The starting design was an antibody Fv directed at a DUF4926 domain-containing protein from Cyanobacteriota, and modelling could not place it reliably on that target. All structures here were predicted, and every statement about binding rests on computed assessments of their interfaces, not on measurement.

Target, possibly a single domain of the protein: MSRVSDRPQTAVPSACHIQLAEVMELNDPNQAWQVRSGTVVLCRIVDGVQQCFFTAHAGEVIFGVPTQDSELVAIAIEPATITAIS

Starting design: VH: EVQLVQSGAEVKKPGSSVKVSCKASGGTFSRSMISWVRQAPGQGLEWMGVILIIVDMTNYAQKFQGRVTITADESTSTAYMELSSLRSEDTAVYYCARADTRSYTLDSWGQGTLVTVSS VL: NFMLTQPHSVSESPGKTVTISCTRSSGSIGSDSVQWYQQRPGSAPTTVIYEDSKRPSGVPDRFSGSIDSSSNSASLTISGLKTEDEADYYCQSSDRSIFLIVFGGGTKLTVL

In silico complex, binder last:
């Protein structure tokens, strides 16, 4: 299996394939993603403590946030494909 | 630079259970993926299972399914492996190791815990 | 699930080169990265190769890793063998679609 980082760029749609335990950072508030398959968990990291607050399934949309005092990550708990949306 | 320190050696009777602890320091425990691997005397490494702590996601090797439980306590930065229904062939050194979430490389290992099962 | 098969033992003289193979039984060796661990008696394993061919800091460049898709195998190559290289060596891969880790059976390297 190839590494996630070798996928094509921002052309619509741009797909990312996320394996179990892989982490995707959601650091761009102008970027949204749609879950096409699989399941990801959204976790917020505040002061080094992670708080998972949402499970996104196929069809659901996830949004990036500014990285000010915290980070937002998506973690695959089922192998997932997500695509960028504008 | 993650350091893993395991609980001390144990002697157990057949049919009992053992719970080995693995305390982590350095790095972020919540983001850790901890694997348990054992090694019987003179034998190779045998994977037992893994936990991704942040989401409490586990998987176990088929051989140990039903007998092994891997858990974590974020408040103490400690992972645990419990093996039940012990038999003499469970005599081994039990290691915890931190796995990288991208490659599943075991990049830091505990010192090992000898568990001896004897009647 | 798949297995990783290693020779039980290999031996070679100091200064020479040895190659330890790691063959995957099903699915492609290229599906997930291959790691190599060195274990000396009485010690925990340490990583000598990760992500097929990368060396952690402190591992000498005479250790190298490679993948051969045609034989569905990975190899650890140790050149310029030293007596301190005598150890057990394990390959490891995974199936990240099912949260699985797999070790090879291990290879005892003897430096004569």
């Amino acid at each position: 299996m190839s590494r996630v980082s070798d996928r094509p760029q921002t052309a619509v749609p741009s797909a990312c394939h996320i394996q179990l335990a892989e982490v995707m950072e959601l650091n761009d508030p102008n970027q949204a993603w749609q879950v096409r398959s699989g399941t990801v968990v959204l976790c917020r990291i505040v002061d080094g403590v992670q708080q998972c607050f949402f499970t996104a399934h196929a069809g659901e949309v996830i949004f990036g946030v500014p990285t000010q005092d915290s980070e937002l990550v998506a973690i695959a708990i089922e192998p997932a494909t997500i695509t960028a949306i504008s | 630079e993650v350091q893993l320190v395991q609980s001390g050696a144990e002697v157990k009777k057949p049919g009992s259970s053992v719970k080995v602890s693995c305390k982590a320091s350095g790095g972020t425990f919540s983001r850790s993926m901890i694997s348990w691997v054992r090694q019987a005397p003179g034998q190779g490494l045998e994977w037992m299972g893994v936990i991704l702590i942040i989401v409490d996601m586990t998987n176990y090797a088929q051989k140990f399914q039903g007998r092994v439980t891997i858990t974590a306590d974020e408040s103490t930065s400690t992972a645990y492996m419990e093996l039940s229904s012990l038999r003499s062939e469970d005599t081994a050194v039990y290691y915890c190791a931190r796995a990288d979430t991208r490659s599943y490389t075991l990049d830091s290992w505990g010192q090992g815990t000898l568990v001896t099962v004897s009647s | 699930n798949f297995m990783l098969t290693q020779p039980h033992s290999v031996s070679e003289s100091p200064g020479k080169t040895v190659t330890i193979s790691c063959t995957r039984s099903s699915g492609s060796i290229g599906s997930d990265s291959v790691q190599w661990y060195q274990q000396r008696p009485g010690s925990a394993p340490t990583t000598v190769i990760y992500e097929d061919s990368k060396r952690p800091s402190g591992v000498p460049d005479r250790f190298s890793g490679s993948i051969d898709s045609s034989s569905n195998s990975a190899s650890l190559t140790i050149s310029g063998l030293k007596t301190e290289d005598e150890a057990d060596y394990y390959c490891q891969s995974s199936d990240r679609s099912i949260f699985l880790i797999v070790f090879g059976g291990g290879t005892k390297l003897t430096v004569l």

Numbering is sequential along each chain and follows no antibody scheme. Binder residues are marked VH or VL. Each variant was compared with the parent sequence, meaning the best design at that point.

## Variant 1

VH p.Met33Arg, in CDR-H1, reduced predicted binding. It replaced a flexible hydrophobic side chain with a charged one, but neither complex was modelled reliably enough to show why this mattered.

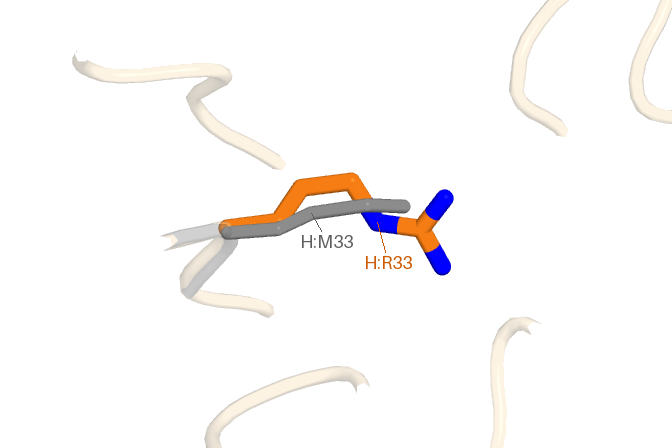
VH p.Met33Arg is shown with the old binder laid onto the new pose, the old side chain gray and the new one orange; target residues, blue in close-ups, are too distant to appear. In every panel, a dashed line is a polar contact in that particular model; the discussion ignores those that don't recur across predictions.

## Variant 2

Predicted binding was weaker with VH p.Ile53Thr, which put a smaller, more polar residue in CDR-H2. Placement of the Fv remained uncertain, so no contact could account for the loss.

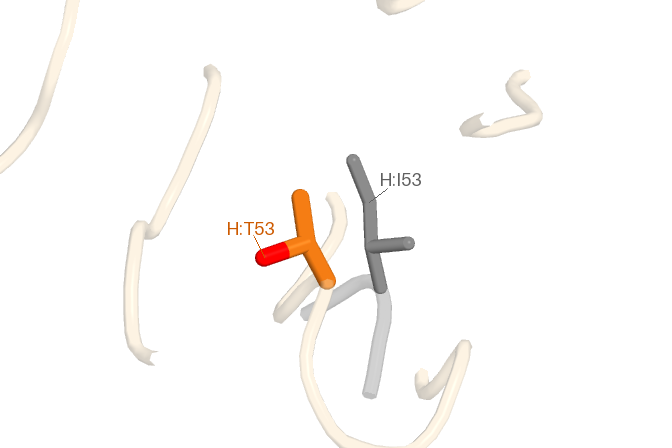
VH p.Ile53Thr is shown with no target residue near enough to draw.

## Variant 3

In CDR-L3, VL p.Arg96Ile lowered predicted binding. A positive charge gave way to a branched hydrocarbon, again without a dependable pose to interpret.

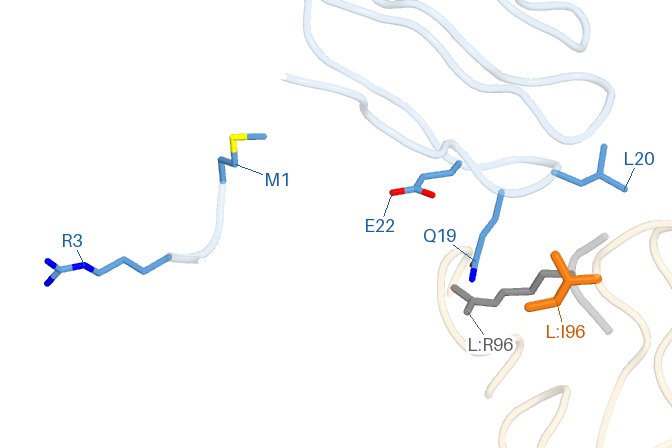
VL p.Arg96Ile is shown with target Met1, Arg3, Gln19, Leu20 and Glu22.

## Variant 4

VH p.Thr101Asn, in CDR-H3, improved predicted binding and was carried forward. The Fv now adopted a defined pose, in which the asparagine hydrogen-bonded to the backbone of target Ala21 and lay against target Val23. An amide reaches farther than a threonine hydroxyl, which may have helped it anchor the loop to this strand.

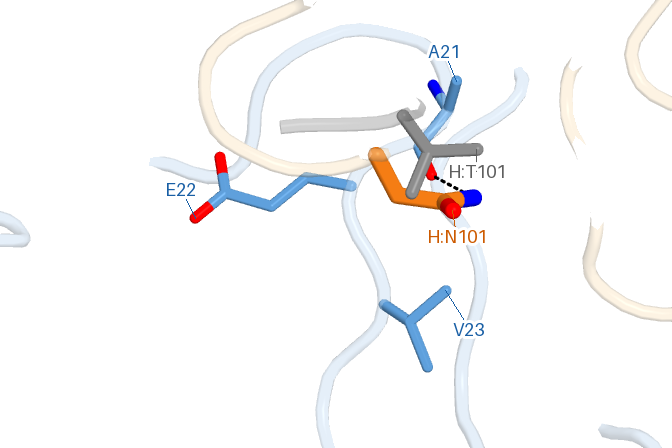
VH p.Thr101Asn appears beside target Ala21, Glu22 and Val23.

## Variant 5

VH p.Ser30Asn, in CDR-H1, left predicted binding essentially unchanged and was not kept. Serine had only grazed target Gly48 and Gln50. Asparagine rested more fully against that glutamine, to no evident benefit.

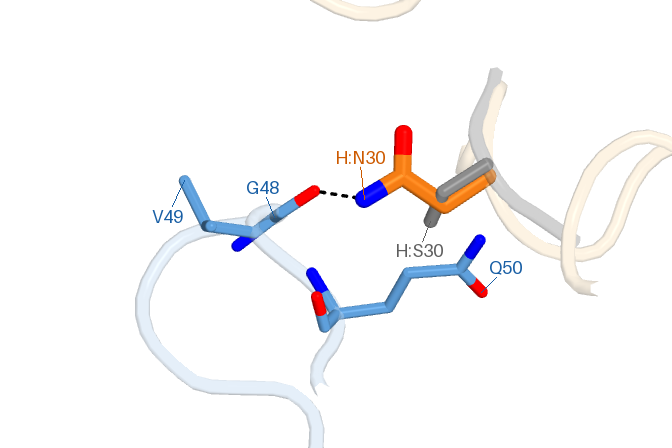
VH p.Ser30Asn is shown with target Gly48, Val49 and Gln50.

## Variant 6

With VH p.Ser30Leu, predicted binding was much stronger, and the mutation entered the parent sequence. In place of serine's marginal contacts, leucine nestled against target Ile45 and Gln50. Covering the nonpolar isoleucine, which asparagine had not done, plausibly explained the gain.

Elsewhere, VH Tyr104 gained contact with target Ala21, while VH Asn101 lost contact with target Val23 and VL Arg96 lost a main-chain hydrogen bond with target Leu20.

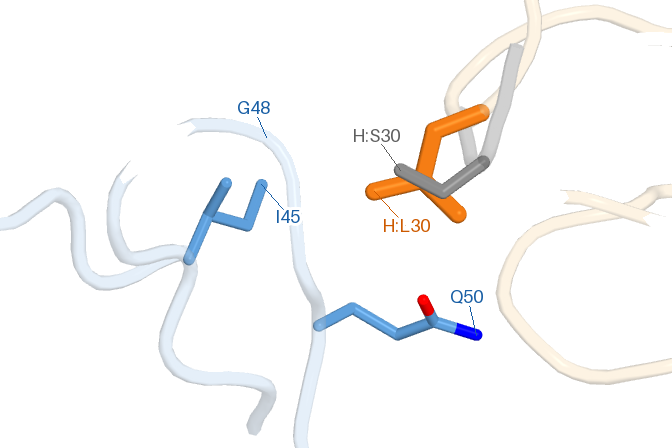
VH p.Ser30Leu appears beside target Ile45, Gly48 and Gln50.

## Variant 7

VL p.Arg96Lys weakened predicted binding. Arginine had lain against target Gln19, whereas lysine only skimmed target Gln19, Leu20 and Pro79. Given the earlier isoleucine result, the position seemed to favor arginine's length and broad guanidinium group over charge or hydrophobicity alone.

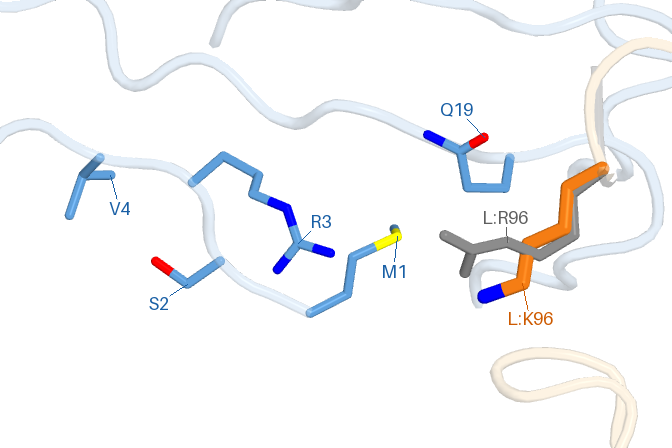
VL p.Arg96Lys is shown with target Met1, Ser2, Arg3, Val4 and Gln19.

## Variant 8

Predicted binding was about the same after VH p.Arg102Lys in CDR-H3, so arginine stayed. Both residues leaned against target Glu22, suggesting that either long, basic side chain suited this acidic neighbor.

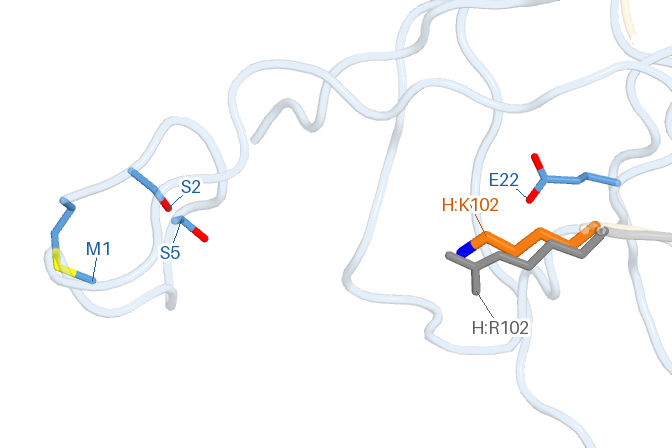
VH p.Arg102Lys appears with target Met1, Ser2, Ser5 and Glu22.

## Variant 9

VL p.Asp52Asn, in CDR-L2, made no appreciable difference to predicted binding and was not adopted. Neither residue engaged the target consistently, which probably explained why removing the charge mattered little.

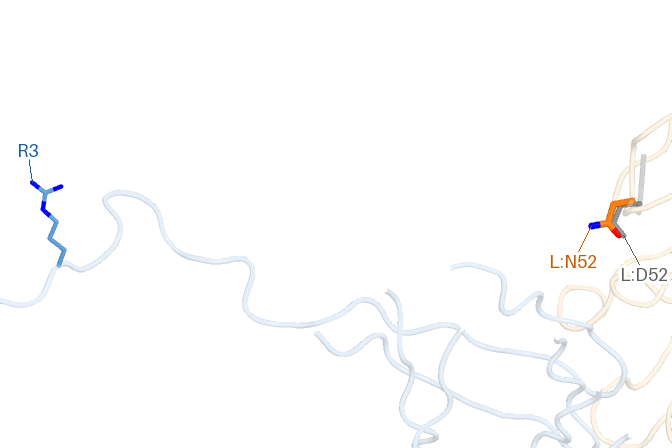
VL p.Asp52Asn is shown with target Arg3.

## Variant 10

VH p.Met57Asn, in CDR-H2, greatly reduced predicted binding. Methionine had covered target Leu20 and Ile77, and with asparagine the Fv could no longer be placed reliably. A short polar amide was probably a poor partner for these two hydrophobic loop residues.

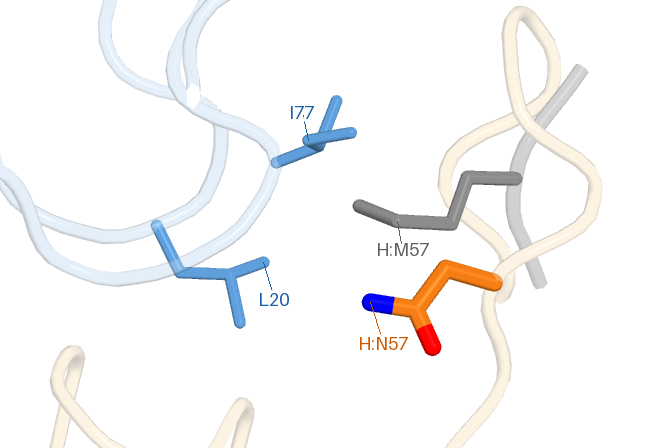
VH p.Met57Asn appears with target Leu20 and Ile77.

## Variant 11

Predicted binding fell with VH p.Leu30Ala. Alanine kept the contact with target Gln50 but no longer reached target Ile45. VH Arg31 took up contact with that isoleucine, and VH Ile54 gained a backbone hydrogen bond to target Gln50 and a contact with target Cys52. These additions apparently did not make up for the missing leucine.

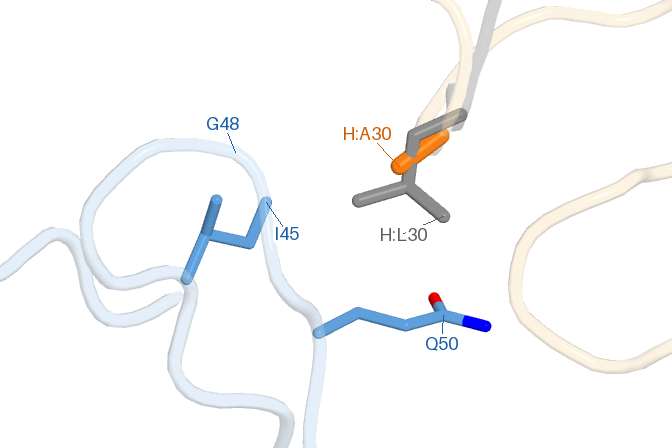
VH p.Leu30Ala is shown with target Ile45, Gly48 and Gln50.

## Variant 12

VH p.Arg31Lys, in CDR-H1, strengthened predicted binding and was carried forward. Arginine had formed salt bridges with target Glu25 and Glu71. Lysine kept only the latter, but it also settled against target Val23, and VH Ile54 gained a backbone hydrogen bond to target Gln50. The slimmer side chain may have allowed a closer fit that outweighed the lost ion pair.

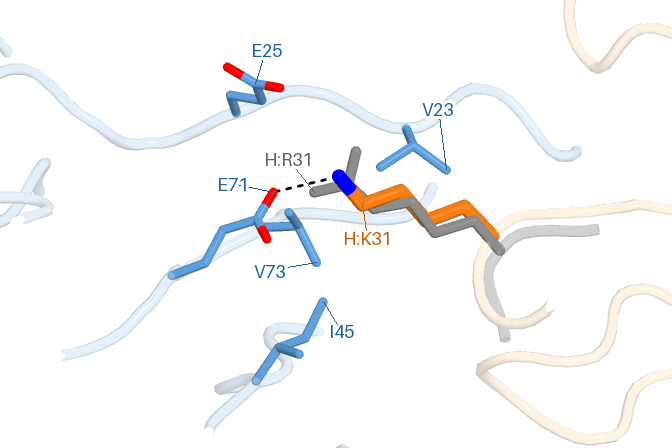
VH p.Arg31Lys appears among target Val23, Glu25, Ile45, Glu71 and Val73.

## Variant 13

In CDR-H3, VH p.Tyr104Phe reduced predicted binding. The ring still met target Ala21, but the hydrogen bond to the backbone of target Leu20 disappeared with the hydroxyl, a likely cause of the decline. VH Lys31 also lost contact with target Val23.

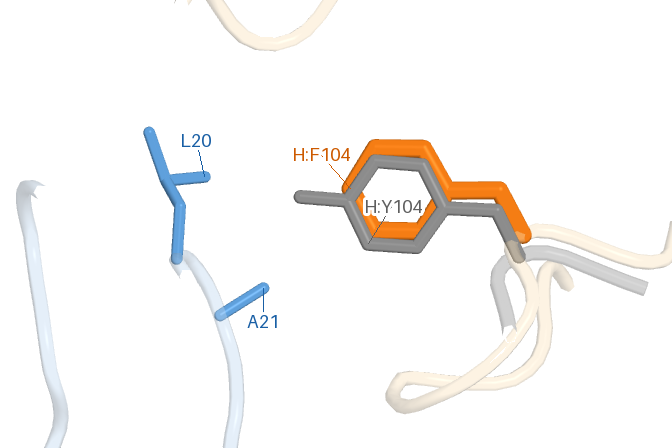
VH p.Tyr104Phe is shown with target Leu20 and Ala21.

## Variant 14

Predicted binding held steady with VL p.Ile98Val in CDR-L3, and the parent sequence was retained. Both residues merely brushed target Leu20, so shortening the side chain presumably removed little from the interface.

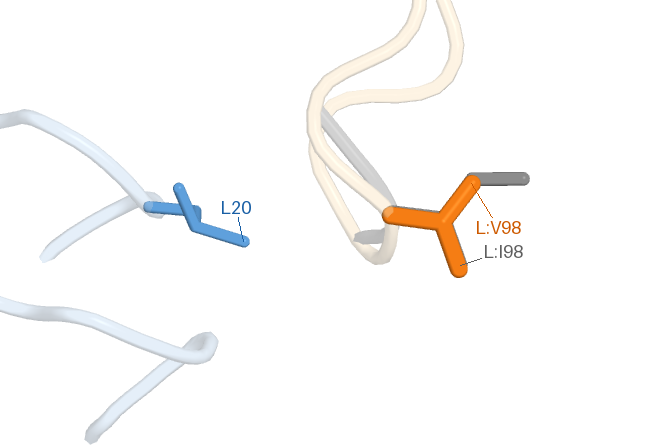
VL p.Ile98Val appears beside target Leu20.

## Variant 15

VH p.Met57Phe gave weaker predicted binding. Like methionine, phenylalanine contacted target Leu20 and Ile77. VH Leu52 newly reached target Ile75, while VH Lys31 parted from target Val23. Retained hydrophobicity may explain why the cost was smaller than with asparagine, although the rigid ring seemingly fitted less well than flexible methionine.

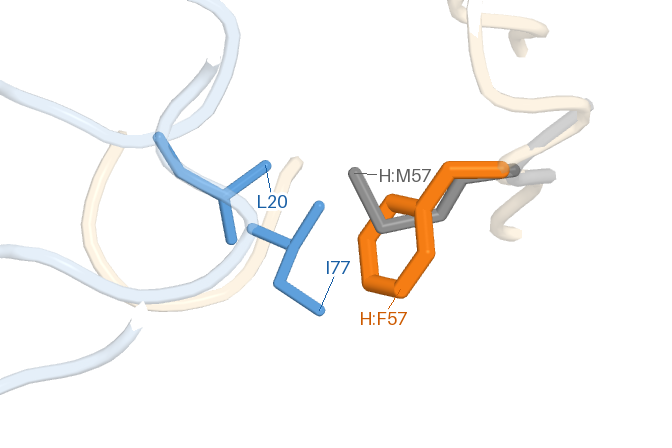
VH p.Met57Phe is shown with target Leu20 and Ile77.

## Variant 16

VH p.Leu30Ala, now in a parent sequence containing VH Lys31, made predicted binding much weaker. Alanine again kept target Gln50 and lost target Ile45, which VH Lys31 and VH Ile54 contacted instead. VH Lys31 gave up target Val23, VH Ile54 lost its backbone hydrogen bond to target Gln50, and VH Val55 shifted from target Ile75 to Ile77. The penalty may have been larger this time because the contacts gained with lysine were also undone.

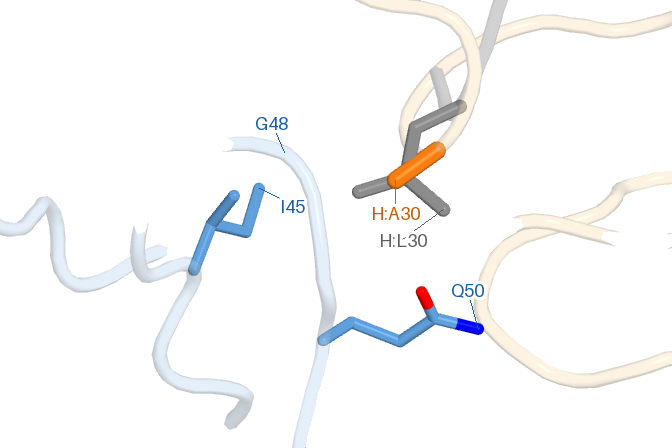
VH p.Leu30Ala appears with target Ile45, Gly48 and Gln50.

## Variant 17

Predicted binding was reduced by VH p.Ile53Asn. Isoleucine had made only glancing contact with target Gln50, and asparagine made no persistent contact. VH Lys31 also lost target Val23, and VH Val55 lost target Ile75. As threonine had been unfavorable too, the isoleucine may have acted indirectly, by supporting the surrounding loops.

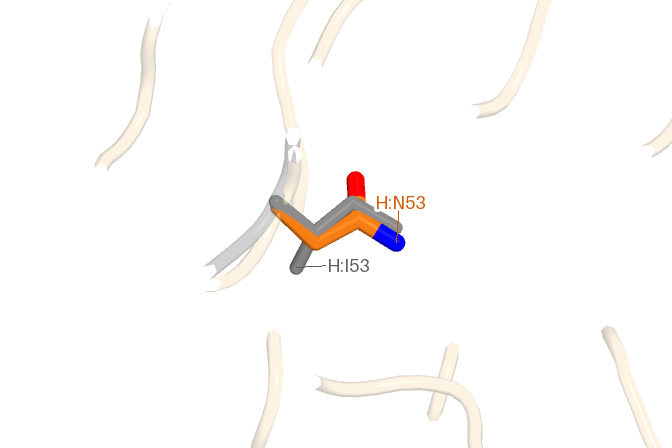
VH p.Ile53Asn is shown with no target residue within drawing distance.

## Variant 18

VH p.Leu30Asn sharply reduced predicted binding. Leucine's contacts with target Ile45 and Gln50 gave way to a hydrogen bond with the backbone of target Gly48. VH Lys31 moved from target Val23 to Ile45, VH Val55 lost target Ile75, and VL Arg96 regained its main-chain hydrogen bond with target Leu20. The new polar contacts apparently could not replace leucine's nonpolar bulk.

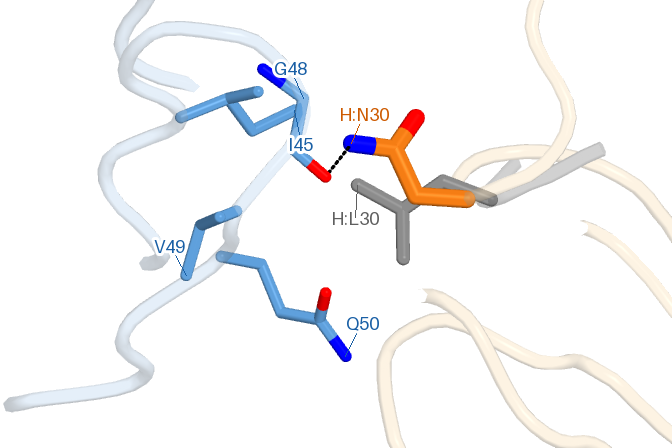
VH p.Leu30Asn appears with target Ile45, Gly48, Val49 and Gln50.

## Final design and target preferences

The best design was variant 12, which combined VH p.Ser30Leu/p.Arg31Lys/p.Thr101Asn with an unaltered VL. Its interface was confidently modelled, and its predicted binding was much stronger than that of the starting design.

Final sequence: VH: EVQLVQSGAEVKKPGSSVKVSCKASGGTFLKSMISWVRQAPGQGLEWMGVILIIVDMTNYAQKFQGRVTITADESTSTAYMELSSLRSEDTAVYYCARADNRSYTLDSWGQGTLVTVSS VL: NFMLTQPHSVSESPGKTVTISCTRSSGSIGSDSVQWYQQRPGSAPTTVIYEDSKRPSGVPDRFSGSIDSSSNSASLTISGLKTEDEADYYCQSSDRSIFLIVFGGGTKLTVL

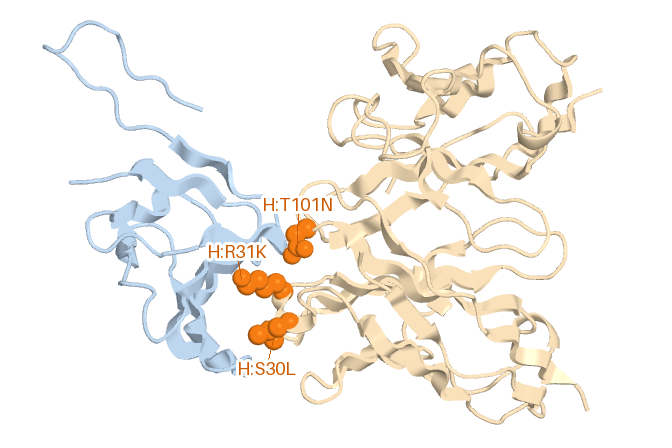
The final complex is shown with the target pale blue, the binder pale orange and side chains that differ from the start as orange spheres.

VH carried most of the modelled interface, largely through hydrophobic contacts. VH Met33 and VH Leu52 met target Ala21, VH Ile54 lay against target Cys43, Gln50 and Ile75, and VH Val55 covered target Val41 and Ile75. Framework VH Glu74 hydrogen-bonded to target Gln50, and VL Phe99 contacted target Leu20. Of these binder positions, only VH Met33 was varied.

Among the residues tried, the predictions favored leucine at VH 30 against target Ile45 and Gln50, and flexible, nonpolar methionine at VH 57 against target Leu20 and Ile77. They favored lysine at VH 31, which reached both target Glu71 and Val23, together with hydrogen bonds to the target backbone from asparagine at VH 101 and tyrosine at VH 104. Arginine was preferred at VL 96, whereas VH 102, VL 52 and VL 98 tolerated conservative mutations.

The predictions argued most strongly against small or polar residues at VH 30 and a short polar residue at VH 57. They also disfavored phenylalanine at VH 57 or VH 104, polar residues at VH 53 and, in the starting design, arginine at VH 33.